Q: The target is a DNA-binding protein from Alphaproteobacteria, possibly a single domain of it: MCQIFAGQDPDRYESHTRRLRLNGQSTSIRLENSFWEIIDELAEKEGVSSPVFISTLHSEVLELRGEVPNFTSLLRCACLIHMDQSGAPSAKPVTAFGSERIHL

The starting binder is a nanobody: EVQLVESGGGVVQPGGSLRLSCVASRIIVRGNAMAWYRQTPGNQRDWLATIFSSGRTTYADSVKGRFTVSRDNAKNTVYLQMNSLRPEDTALYYCRDKSYDYWGQGTLVTVSS

Where do they meet?

A: Every structure and outcome here is predicted rather than measured. With each chain numbered sequentially, the site centres on an acidic target helix carrying E37, D40, E41 and E44. The binder's CDR2 lies against it, and CDR1 touches D40. CDR3 meets the same helix and also reaches target R18, on a strand, and target S49, S50 and P51. Each candidate is built on, and compared with, the best design so far, called the reference.

Q: What does N32→V do in CDR1?

A: It scores about level with the reference, which stays. The asparagine only grazes target R18 and D40, and valine only grazes D40, so little changes at the interface.

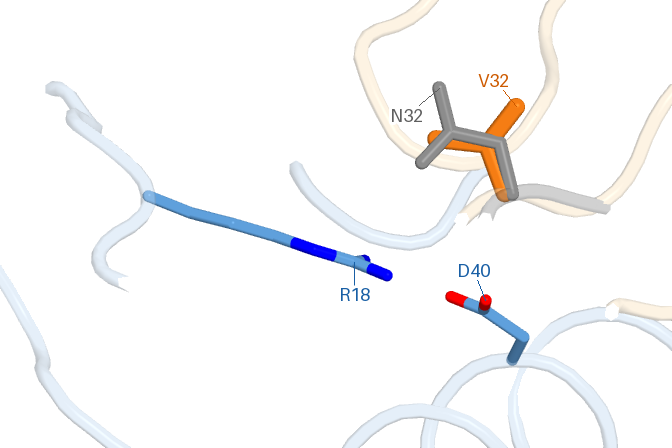
N32→V beside target R18 and D40, with the old side chain gray, the new one orange and target residues blue. Only one of the repeated predictions is pictured each time, with dashes for its possible hydrogen bonds; the text goes by what most predictions agree on, which may be fewer bonds.

Q: And its neighbour, A33→S?

A: That is a predicted loss. Alanine rests against target D40, whereas the serine candidate has no reliable pose, leaving no contacts to explain the result.

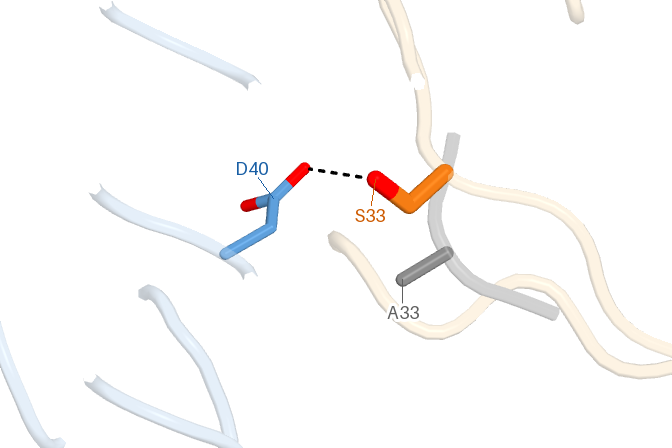
A33→S beside target D40.

Q: How about N32→S?

A: It scores above the reference and replaces it. The faint contacts with target R18 and D40 go, and binder S53 loses its hydrogen bond to target E37. The contacts do not account for this gain.

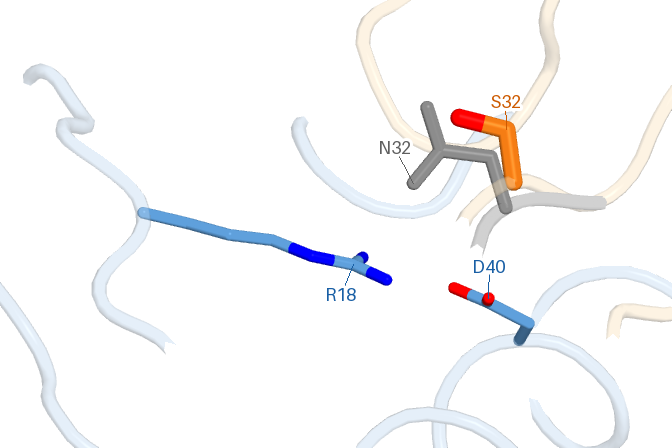
N32→S with target R18 and D40.

Q: What happens with K98→L in CDR3?

A: A predicted gain, carried forward alongside S32. Lysine's salt bridge to target E44 gives way to leucine lying against that residue, while the backbone hydrogen bond to target S50 persists. Binder F52, S53 and S54 also gain contacts with target E37. Glutamate has a hydrocarbon stem beneath its charge, which may suit a moderately sized nonpolar neighbour.

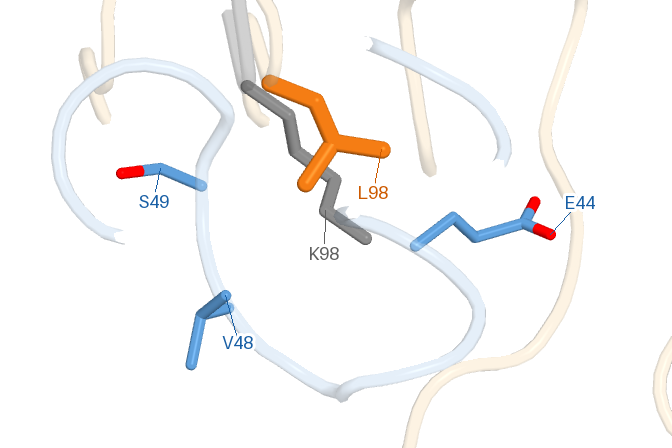
K98→L with target E44, V48 and S49.

Q: And F52→L in CDR2?

A: It scores below the reference. The phenylalanine ring spans target E37, D40 and E41, while leucine meets E41 and E44 in a shifted pose. Binder W47 loses its contact with target E44, and binder T50 and S53 lose hydrogen bonds. The flat ring probably helps seat the loop on the helix.

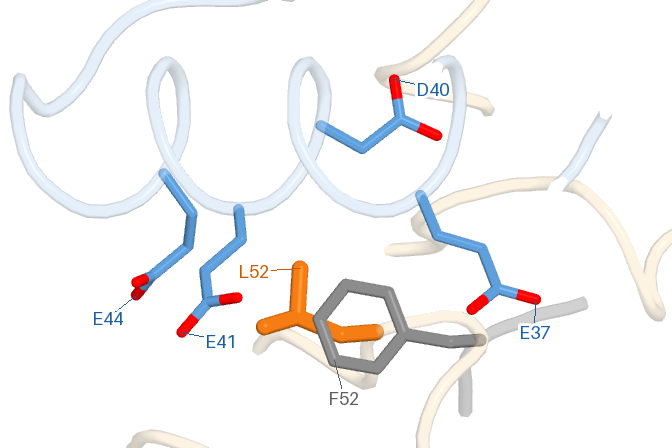
F52→L with target E37, D40, E41 and E44.

Q: What about T58→Y together with L98→N?

A: The pair brings a large predicted loss. In CDR2, threonine's hydrogen bond to target E44 disappears, and tyrosine finds no lasting partner. Asparagine keeps the backbone link to target S50 and hydrogen-bonds to E44 in place of leucine's packing. The pose moves, and binder W47 leaves E44. Either substitution could be responsible.

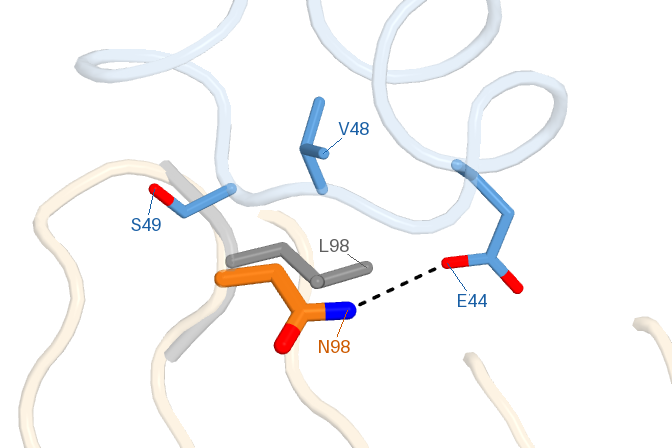
L98→N with target E44, V48 and S49.

Q: How does F52→W fare?

A: Far below the reference. Where phenylalanine covers target E37, D40 and E41, the tryptophan candidate cannot be placed with confidence. Its larger ring may not fit, though no dependable structure confirms that.

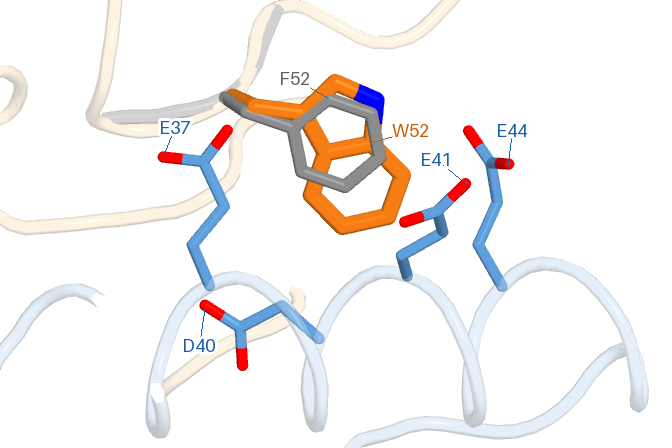
F52→W laid onto the reference's pose, with target E37, D40, E41 and E44.

Q: What does A33→S do now that S32 and L98 are present?

A: It gives a large predicted loss, even though serine keeps alanine's contact with target D40 and adds a hydrogen bond to it. Serine loses in both backgrounds, perhaps because taking its hydroxyl out of water costs more than the bond returns.

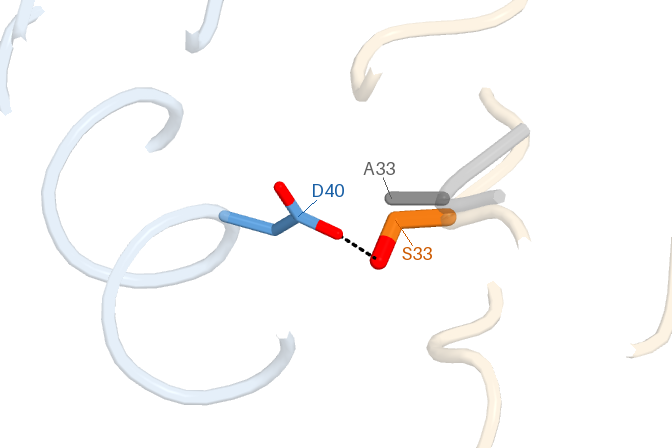
A33→S next to target D40.

Q: And G31→L with T58→R?

A: This candidate scores above the reference, and both substitutions carry forward. In CDR1, glycine merely brushes target R18, whereas leucine settles against target H16. Arginine replaces threonine's hydrogen bond to target E44 with a salt bridge and lies along E44 and target K45, despite the nearby like charge of K45. Added packing and charge pairing are both plausible causes, but neither substitution is isolated here.

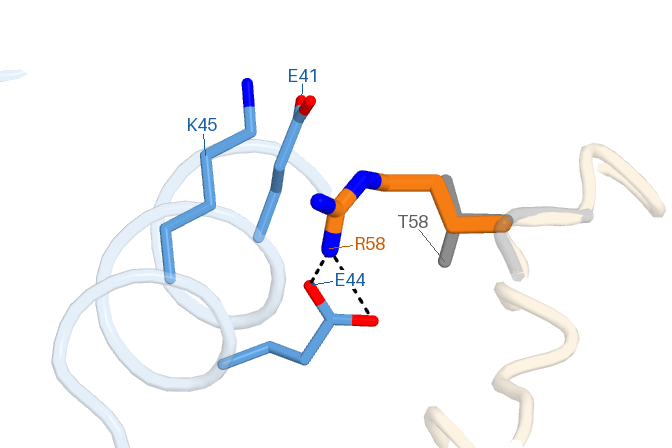
T58→R with target E41, E44 and K45.

Q: What follows from R58→I?

A: A large predicted loss. Isoleucine still touches target E44 but gives up the salt bridge and the contact with target K45, and binder T50 no longer rests against E44. This suggests that arginine's charge, reach or both matter.

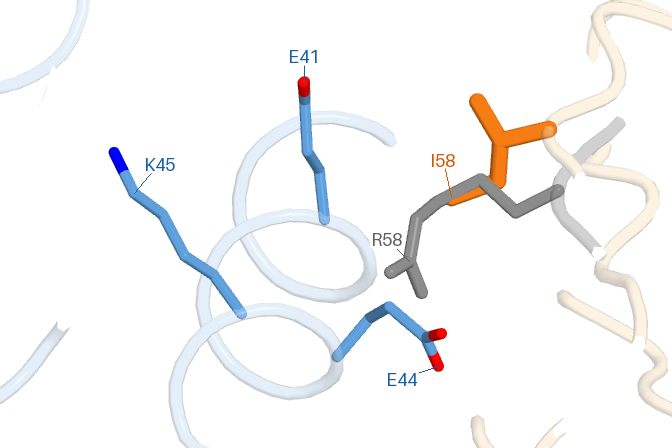
R58→I with target E41, E44 and K45.

Q: How about R30→L with D101→N?

A: Together they score far below the reference. In CDR1, arginine's salt bridge to target D11 is gone, and leucine makes no consistent contact. In CDR3, asparagine still touches target S49 but lacks aspartate's hydrogen bond to it and its contact with target P51. Binder F52 gains contact with target E44, evidently without compensating. The effects of the two substitutions cannot be separated.

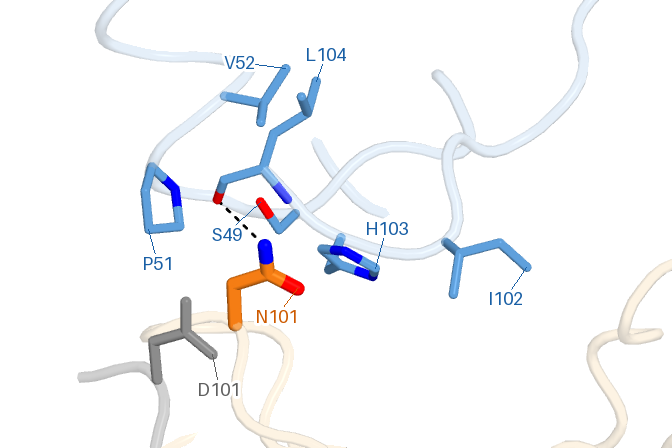
D101→N with target residues including S49, P51 and V52.

Q: And L98→F?

A: The predicted loss is large. Phenylalanine retains leucine's contacts with target E44 and S50 and adds target V48 and S49, but binder R58 loses touch with target K45. The ring may gain surface at the price of disturbing the fit nearby.

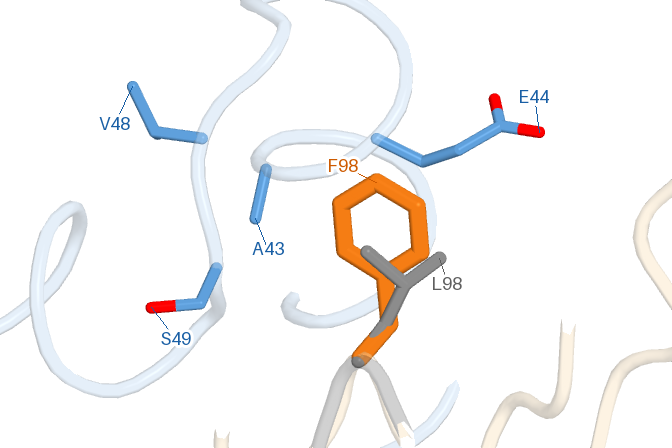
L98→F with target A43, E44, V48 and S49.

Q: What does S99→G do in CDR3?

A: It scores below the reference. Serine hydrogen-bonds to target R18 and D40, while glycine offers only a backbone bond to R18. Binder A33 gains a backbone bond to D40, but binder F52 loses contact there. The hydroxyl seems useful as a bridge between these oppositely charged target residues.

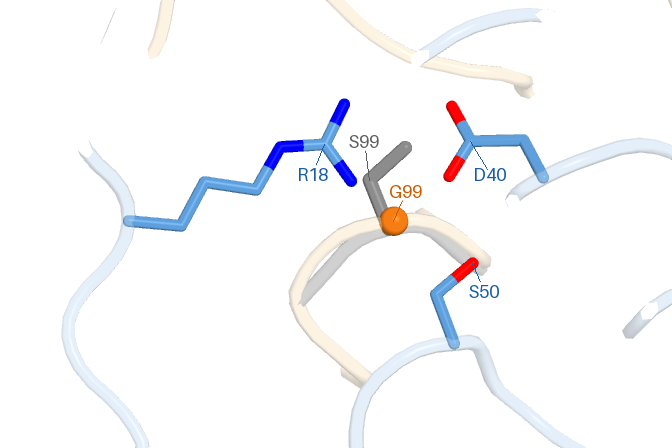
S99→G with target R18, D40 and S50.

Q: What about F52→M with Y100→G?

A: The result is a predicted loss. Methionine keeps the ring's contacts with target D40 and E41 but misses E37, to which binder S53 and S54 also lose hydrogen bonds. Glycine removes the CDR3 tyrosine lying against target R18 and only skims target P51. Binder W47 also parts from target E44. Both rings may contribute, in unknown shares.

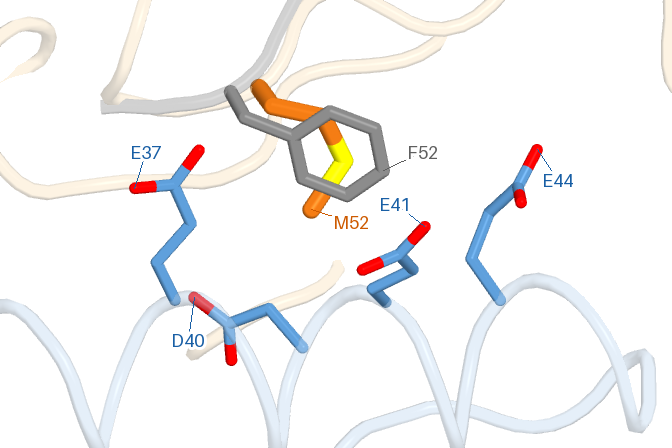
F52→M with target E37, D40, E41 and E44.

Q: And S99→A?

A: This candidate falls below the reference. Alanine touches target R18 but cannot make serine's hydrogen bonds to R18 and D40, and binder D101 loses contact with target P51. As with glycine, the missing hydroxyl is the likely cause.

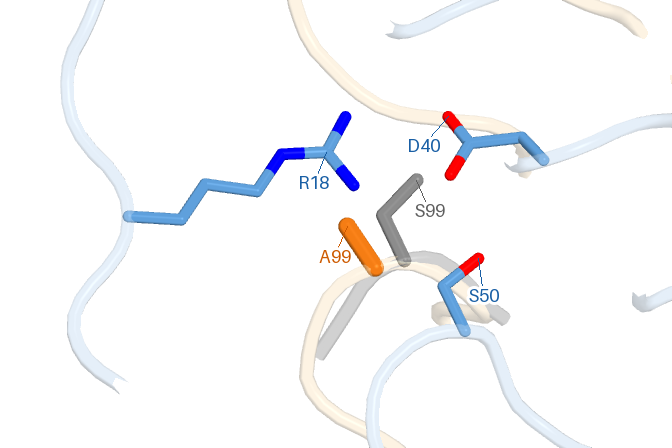
S99→A with target R18, D40 and S50.

Q: How do R56→K and L98→Y fare together?

A: They score below the reference. In CDR2, arginine forms salt bridges with target E37 and E41, whereas lysine reaches only E41. Tyrosine keeps leucine's contacts and adds target V48. Binder F52 gains target E44, but binder W47 loses it, and binder R58 leaves target K45. Reduced charge pairing or extra bulk could each explain the loss.

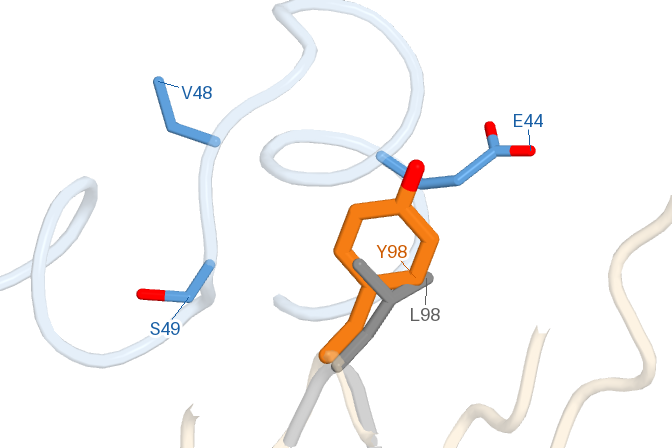
L98→Y with target E44, V48 and S49.

Q: What happens with L98→W?

A: It scores far below the reference. Beyond leucine's contacts, tryptophan reaches target A43, G47, V48 and S49 and hydrogen-bonds to the V48 backbone. Binder F52 again gains target E44, while binder W47 and R58 lose target E44 and K45 respectively. Every aromatic tried at binder position 98 comes with that lost K45 contact, suggesting that bulk here unsettles the neighbouring interface.

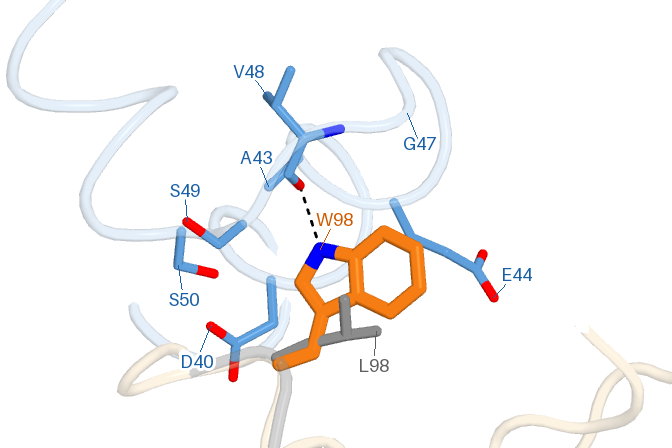
L98→W with target residues including A43, E44, G47, V48 and S49.

Q: Which design comes out best overall?

A: The one carrying G31→L, N32→S, T58→R and K98→L. It scores far above the start, and its interface is confidently predicted. Its sequence is: EVQLVESGGGVVQPGGSLRLSCVASRIIVRLSAMAWYRQTPGNQRDWLATIFSSGRTRYADSVKGRFTVSRDNAKNTVYLQMNSLRPEDTALYYCRDLSYDYWGQGTLVTVSS

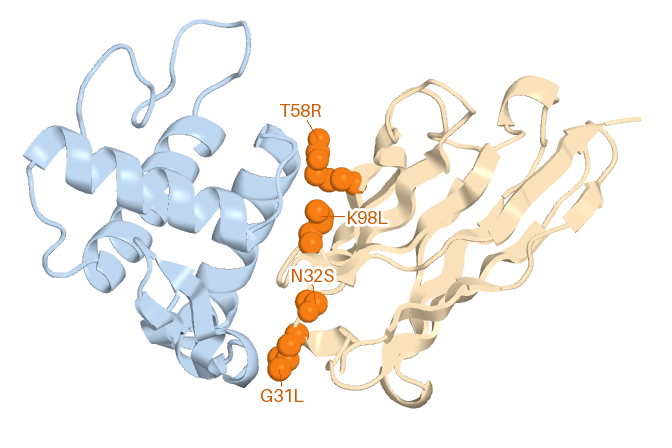
The final complex, with the target pale blue, the binder pale orange and side chains that differ from the start as orange spheres.

Q: So what does this target want from a binder?

A: The predictions favor positive charge facing the acidic helix, combined with packing of the right size. Binder R56 pairs with target E37 and E41, and binder R58 with target E44. Binder F52 lays a ring across the helix, supported by hydrogen bonds from binder T50, S53 and S54. At binder position 98, leucine is preferred even to a salt-bridging lysine, and it joins framework W47 against target E44.

Small side chains are favored nearby: alanine at binder position 33, serine at 99 to link target R18 and D40, and serine at 32 for reasons that remain unclear. Binder R30, L31, Y100 and D101 extend the interface to target D11, H16, R18 and S49 respectively, though the evidence for each comes only from paired substitutions.

The predictions argue against aromatics at binder position 98, replacing the phenylalanine at 52, isoleucine at 58, and adding a hydroxyl at 33 or removing one at 99. Extra contacts at one position do not ensure a predicted gain, so each substitution needs judging by the fit of the whole interface.